The target is a sulfotransferase family protein from Reichenbachiellaceae, and the sequence used here may be a single domain of it. The binder is a 69-residue minibinder with three helices.

Target sequence: MNDLILGGKIFGIGLQRTGTTSLFQALTVLGFHPAPHGIPLFYDIHHPILTKHDAFMDNPIPLIYRELDQKCPGSRFVMTTRPLESWLESVEWLFLRKLPKMSRDLRQVGDEIHTHFYDTSIYNRDLFAAKYVAYHQGVFDYFRMRQEDLLVVDFTKGGGWSEFCPFLGKPVPDVSFPHANPSIARN

Starting binder sequence: MDKEIYTLEETIEVLKEIPAPYGDPKMEKSVVDILKRLAALLGKELISKKEAEQLINAALAEYHDGVSI

Folding the sequences together gives this model.
Amino acid sequence: MNDLILGGKIFGIGLQRTGTTSLFQALTVLGFHPAPHGIPLFYDIHHPILTKHDAFMDNPIPLIYRELDQKCPGSRFVMTTRPLESWLESVEWLFLRKLPKMSRDLRQVGDEIHTHFYDTSIYNRDLFAAKYVAYHQGVFDYFRMRQEDLLVVDFTKGGGWSEFCPFLGKPVPDVSFPHANPSIARN
Amino acid sequence: MDKEIYTLEETIEVLKEIPAPYGDPKMEKSVVDILKRLAALLGKELISKKEAEQLINAALAEYHDGVSI
């Protein structure tokens, strides 16, 4: 394995709860080396993890994708998405059921990241809905003149290899697309 | 991965080479523990290259999902 991975990356900039595990698995199947998490980049955009992997996704990546774009020219961006109502249900589950069961250290990091994005670490349906809408509009505005650098995909509506592989310049593999997690149903 | 048949121990060594750029012993231990649990469910002493790749990828994906915040 290359000790340093330089040049363009793949950044998953879909919000939490939009299928980042399916994205992680899809990239692994295609031969990429995604980081299991990008948390160190929240605290230090120059962290060495950035040169150790060719792909990053999930929090905190949506918060810092503009800085990452400037730092890593030639990168491609995947925004995983899902319908707003479905997203609100999944994110409510995360805040009310999953986060309280996580370790103190992960909960504290989560609180910091969530406060940075939502202006709170406590679930609030109307506020989260507004942040969801504003975030997506911000991404579309940012890539308005660079639409070829952004893939928008909803894995809950059958998105899969047919969108993903052409975007990354990869042949479709002979395995089913990883729907690793109808996560609401399993968790 | 240049072999066609792997033991659990050989599969763990491949996993450790893949996450070598991580530099985080706690992450490595967690992913190895997941891999061992998944291998136990498979119930085979010797596995193919494809099965070893699938176990490694599944362990990494489970770790990713577990630390998702």

The site on the target includes a helical stretch bearing Thr20, Thr21, Phe24 and Gln25, loops bearing Pro36, His37, Met57 and Asp58, and a region running from Lys98 to His114. The starting binder meets it mainly through its third helix and C-terminal tail. All structures and effects described here are computed, and none has been measured by experiment.

## Candidate 1: A61K

A61K, applied to the starting binder, yields a much looser predicted binder of the target. Ala61, in the binder's third helix, rests against target Gln25. With lysine there, the complex cannot be modelled reliably, possibly because a long, charged side chain lacks room where the two helices meet. The substitution is dropped.

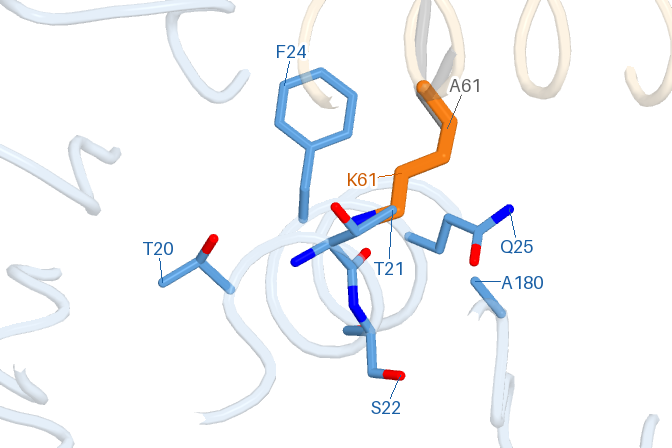
A61K overlaid on the earlier pose near target Thr21, Phe24 and Gln25, with the old side chain gray, the new one orange and target residues blue. Here and below, any dashes link polar atoms that lie close in one sampled model; only those that persist from model to model count as bonds in the text.

## Candidate 2: Y63T and I69R

Of the starting design and the Y63T/I69R variant, the better predicted binder is the starting design, by a wide margin. Binder Tyr63, in the third helix, contacts target Pro36. The terminal Ile69 lies among target Ile39, Met102, Val109 and Gly110, while its backbone hydrogen-bonds to Gln16, Asn59 and His114.

The variant has no dependable placement. Arginine would be a poor match for that nonpolar pocket, but the loss of the tyrosine ring may also contribute. Neither substitution is kept.

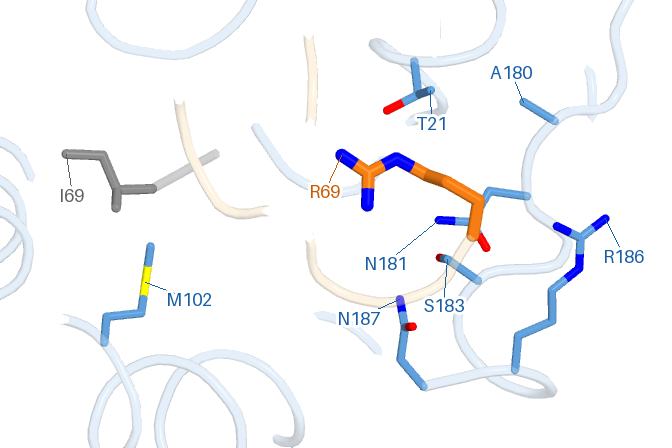
I69R superimposed on the earlier pose, with target Thr21, Met102 and Arg186.

## Candidate 3: Y22W and S68N

Adding Y22W and S68N should make binding much weaker. In the binder's first helix, Tyr22 has no persistent target contact, whereas tryptophan reaches target His37, Ile39 and Pro40. In the tail, Asn68 retains the serine's hydrogen bond to target Asp58 but loses the backbone hydrogen bond to Lys98.

A disturbed tail may outweigh the added contacts, although the two effects cannot be separated. Both substitutions are discarded.

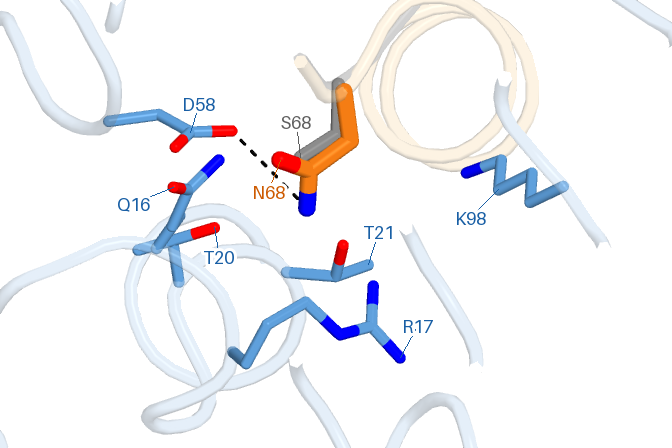
S68N beside target Gln16, Asp58 and Lys98.

## Candidate 4: Y22F

Y22F yields a binder predicted to be about equivalent to the starting design. Removing the hydroxyl leaves a nonpolar ring that contacts target His37 and Pro40, which the tyrosine does not consistently do. These contacts bring no evident gain, and Tyr22 stays.

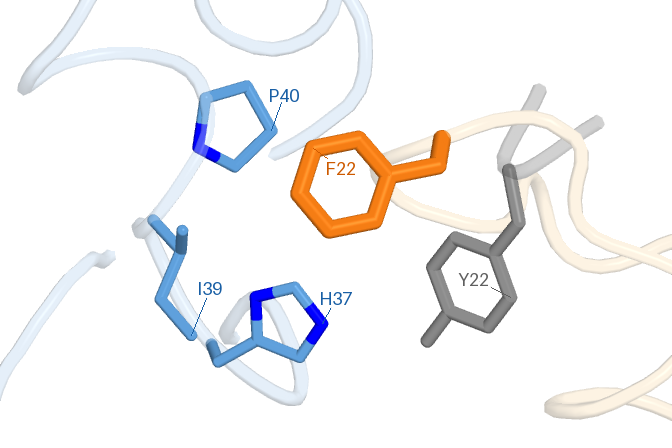
Y22F with the old binder overlaid on the new pose, near target His37, Ile39 and Pro40.

## Candidate 5: I69V

Between the starting design and the I69V variant, the predictions strongly favor the starting design. Valine is only one methylene smaller than isoleucine, yet the variant cannot be placed on the target with confidence. The pocket around target Ile39 and Met102 may need to be well filled to hold the tail and its backbone hydrogen bonds in position. Ile69 is retained.

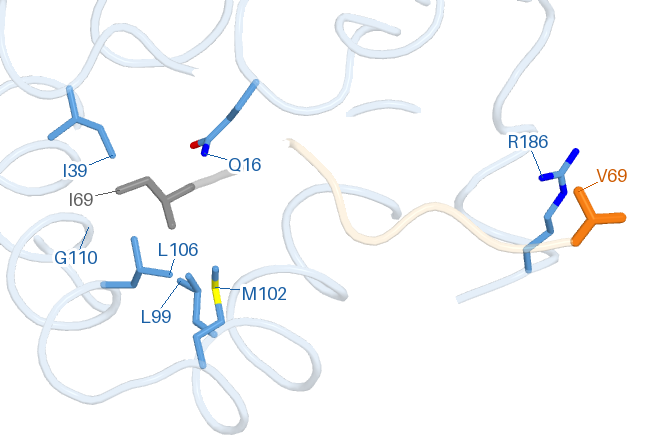
I69V superimposed on the earlier pose, among target Ile39, Leu99, Met102 and Leu106.

## Candidate 6: N57G and G66L

Adding N57G and G66L should make binding tighter. Both positions are in the binder's third helix. Asn57 lies against target Thr28, while glycine only grazes Thr28 and Phe24. Position 66 skims target Lys98 and Met102 as either glycine or leucine. Elsewhere, binder Pro19 gains contact with target Lys52, and binder Pro21 with His37 and Pro40.

Removing the asparagine side chain may let the binder settle differently, and leucine favors a helix more than glycine does, but neither substitution can be credited alone. Both are carried forward in the best design so far.

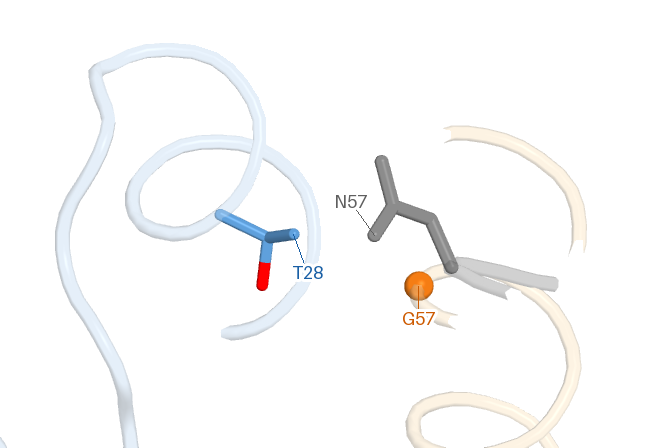
N57G next to target Thr28.

## Candidate 7: I18T and H64F

I18T and H64F, applied together, yield a looser predicted binder. Position 18, in the binder's first helix, has no lasting target contact with either side chain. His64, in the third helix, sits against target Thr20, Thr21, Phe24 and Asp58, and hydrogen-bonds to Thr20 and the Pro36 backbone.

Phenylalanine occupies the same pocket and also contacts Pro36 and Met57, but its ring cannot form those hydrogen bonds. The target contacts of binder Pro19 and Pro21 disappear as well. The pair is set aside.

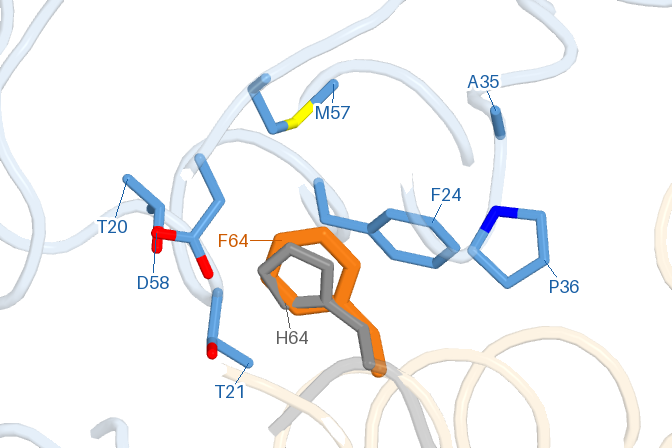
H64F, from the I18T/H64F variant, among target Thr20, Phe24, Pro36 and Asp58.

## Candidate 8: H64F

Of the best design so far and the H64F variant, the former is by far the better predicted binder. Phenylalanine again trades the hydrogen bonds to target Thr20 and Pro36 for nonpolar contact. With the substitution isolated, the result suggests that the pocket needs polar partners as well as bulk. The contacts do not explain why the penalty is smaller alongside I18T. His64 stays.

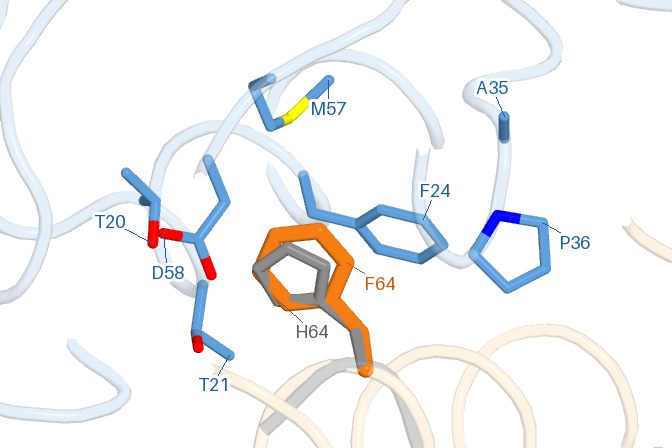
H64F alone, with target Thr20, Thr21, Phe24, Pro36 and Met57.

## Candidate 9: M27L and H64M

Adding M27L and H64M should make binding weaker. Met27, in the binder's second helix, contacts target Pro36, and the shorter, branched leucine loses that contact. Met64 fits among target Thr20, Thr21, Phe24, Pro36 and Met57 but lacks the histidine's hydrogen bonds. Either loss could be responsible, and a new contact between binder Tyr22 and target Ile39 does not compensate. Neither substitution is adopted.

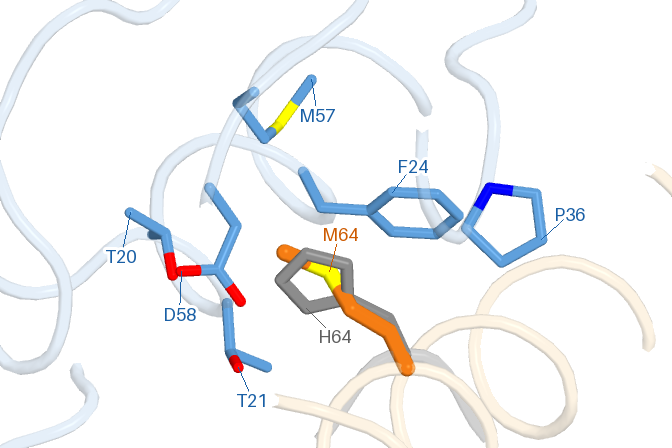
H64M surrounded by target Thr20, Phe24, Pro36 and Met57.

## Candidate 10: K50N and H64Y

K50N with H64Y yields a much looser predicted binder. Lys50, in the binder's third helix, has no regular contact with the target, whereas His64 is hydrogen-bonded in its pocket. No reliable bound structure emerges for the variant. Tyrosine can form hydrogen bonds, but its hydroxyl may extend too far to replace those of histidine. An effect of K50N cannot be excluded, and both are dropped.

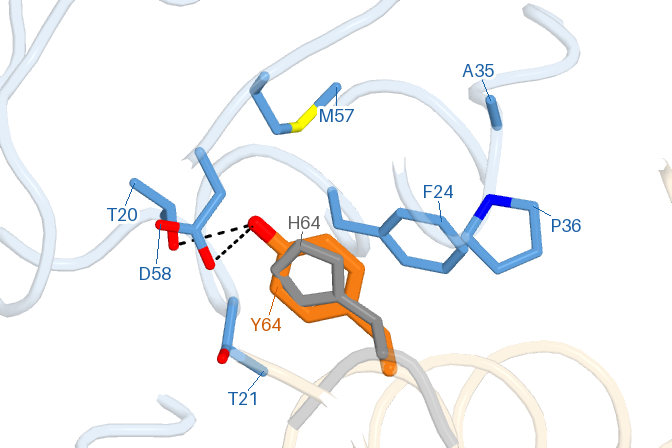
H64Y near target Thr20, Phe24, Pro36 and Asp58.

## Candidate 11: Y22L and A61N

Of the best design so far and the Y22L/A61N variant, the predictions favor the former by a large margin. Binder Tyr22 now contacts target Pro40 and His47, and leucine holds neither. Binder Ala61 touches target Phe24 and Gln25, while asparagine keeps only Phe24. Binder Pro21 also loses target Pro40, although His64 gains contact with Pro36.

The missing aromatic ring and the larger, polar side chain at a close helix contact are both plausible causes. The pair is discarded.

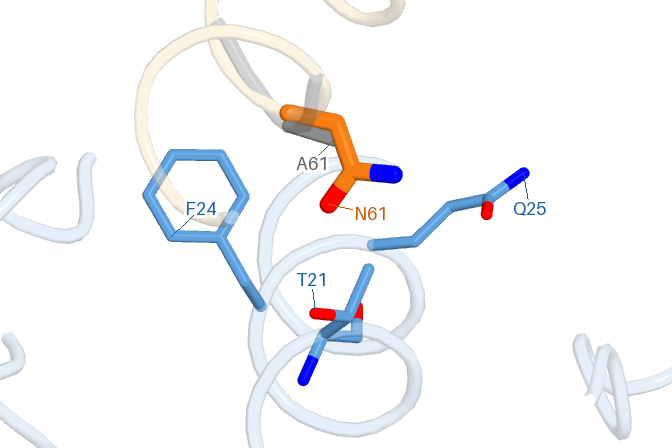
A61N facing target Thr21, Phe24 and Gln25.

## Candidate 12: P19Q

Adding P19Q should make binding much tighter. Pro19, in the binder's first helix, contacts target Lys52, while glutamine has no stable target contact. The gains appear at binder Tyr22, which adds contacts with target Pro36 and Ile49 and a hydrogen bond to the His37 backbone. Meanwhile, binder Pro21 leaves target His37 and Pro40, and binder Tyr63 leaves Pro36.

Proline restricts the backbone, so replacing it may allow this segment to shift and seat the tyrosine better. P19Q joins N57G and G66L in the best design so far.

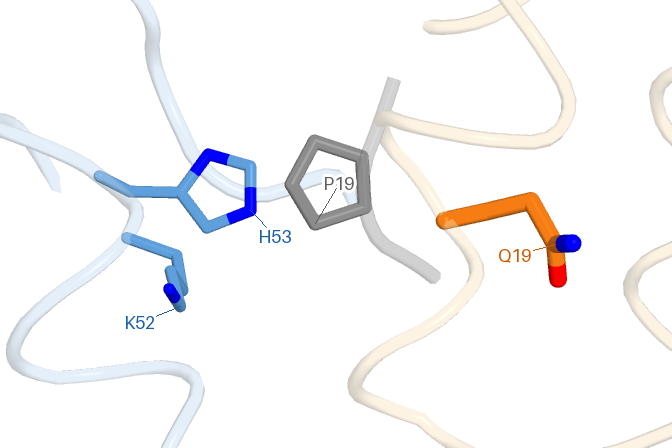
P19Q near target Lys52 and His53.

## Candidate 13: A61W and H64W

A61W and H64W together yield a much looser predicted binder. Binder Ala61 sits close against target Phe24 and Gln25, and His64 occupies the adjoining pocket one helical turn away. With tryptophan at both positions, the binding geometry becomes uncertain. The bulky rings probably crowd this face and disrupt the hydrogen bonds to target Thr20 and Pro36, though their separate effects are unknown. Neither is kept.

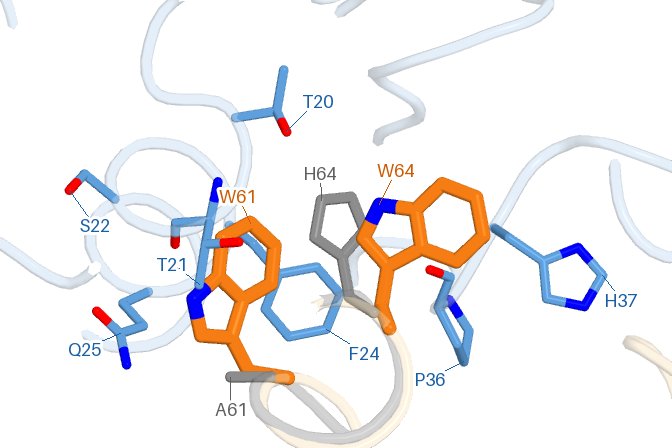
H64W and A61W overlaid on the earlier pose, with target Thr20, Phe24, Gln25 and Pro36.

## Candidate 14: I18V

Of the best design so far and the I18V variant, neither is the clearly better predicted binder. Binder Ile18 only brushes target His53, and the smaller valine contacts target Met1 instead. The position appears peripheral enough to tolerate this modest change. Ile18 remains.

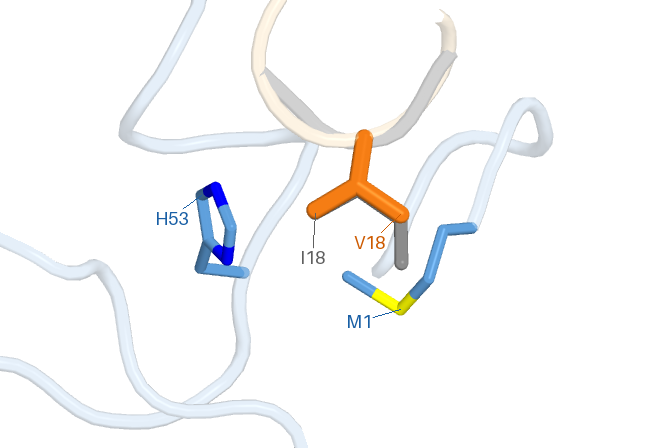
I18V with target Met1 and His53.

## Candidate 15: M27Y

Adding M27Y should make binding weaker. Tyrosine preserves the methionine's contact with target Pro36, but binder Asp65 loses its hydrogen bond to target Thr21. The larger, stiffer side chain may shift the binder enough to disturb the third helix. Met27 is retained.

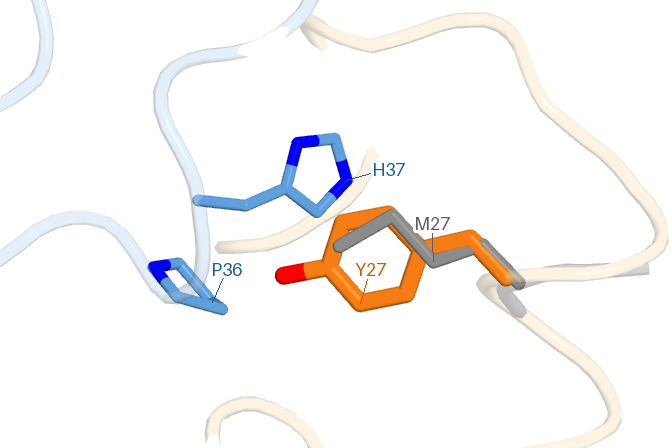
M27Y beside target Pro36 and His37.

## Candidate 16: L66A

L66A yields a binder predicted to be about equivalent to the best design so far. Both side chains make only marginal contact with target Lys98 and Met102, and both suit a helix. Leucine's bulk therefore seems unnecessary at this binder position, although the design keeps it.

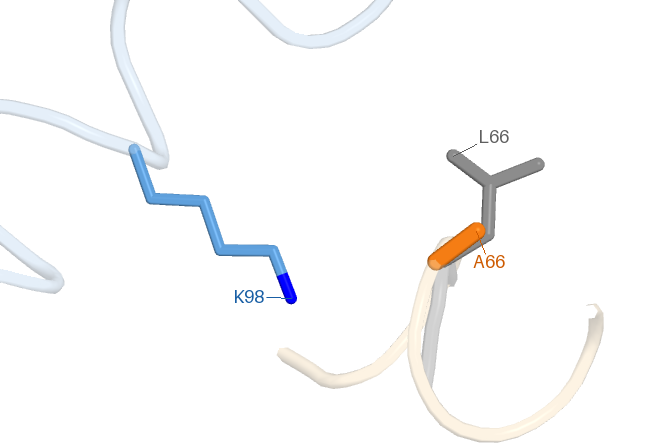
L66A near target Lys98.

## Candidate 17: Y22F

Between the best design so far and the Y22F variant, the predictions show no clear preference. Phenylalanine keeps the ring's contacts with target Pro36, His37, Pro40 and Ile49 but loses the hydrogen bond to the His37 backbone. Binder Met27 gains contact with His37. The ring appears to matter more than the hydroxyl, and the substitution is not adopted.

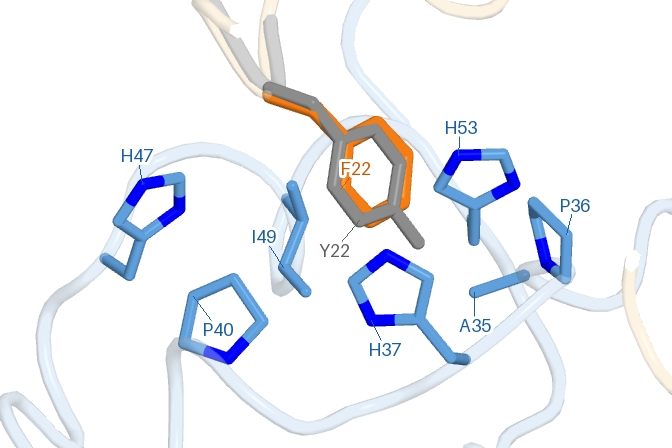
Y22F among target Pro36, His37, Pro40 and Ile49.

## The final design and the target's preferences

The best design overall is candidate 12, which carries P19Q, N57G and G66L. It is predicted to bind much better than the starting design, and its interface is modelled with confidence.

Final binder sequence: MDKEIYTLEETIEVLKEIQAPYGDPKMEKSVVDILKRLAALLGKELISKKEAEQLIGAALAEYHDLVSI

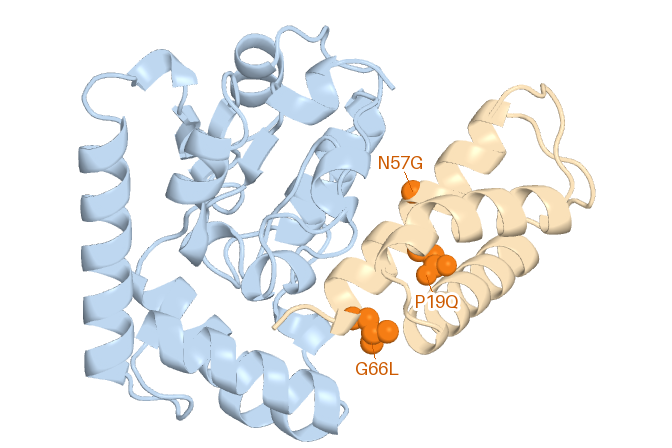
The final complex, with the target pale blue, the binder pale orange and side chains that differ from the start shown as orange spheres.

The predictions favor a binder anchored by its third helix and tail. Position 64 suits histidine, which fills the pocket beside target Phe24 while hydrogen-bonding to Thr20 and the Pro36 backbone. Position 69 suits isoleucine, enclosed by target Ile39, Leu99, Met102, Val109 and Gly110. Between them, binder Asp65 and Ser68 hydrogen-bond to target Thr21 and Asp58, respectively, and both bond through their backbones to Lys98. Position 61 appears to need a small side chain such as alanine.

Around target Pro36 and His37, the predictions favor a flexible methionine at binder position 27 and either tyrosine or phenylalanine at 22, with glutamine rather than proline at 19. Binder Lys26 forms a salt bridge with target Asp105 in the final model, though its contribution is untested. Gly57 and Leu66 are favored as a pair, with alanine equally acceptable at 66.

The changes to avoid, according to the predictions, are added bulk at binder position 61, loss of the histidine's hydrogen bonds at 64 and even a slightly smaller side chain at 69.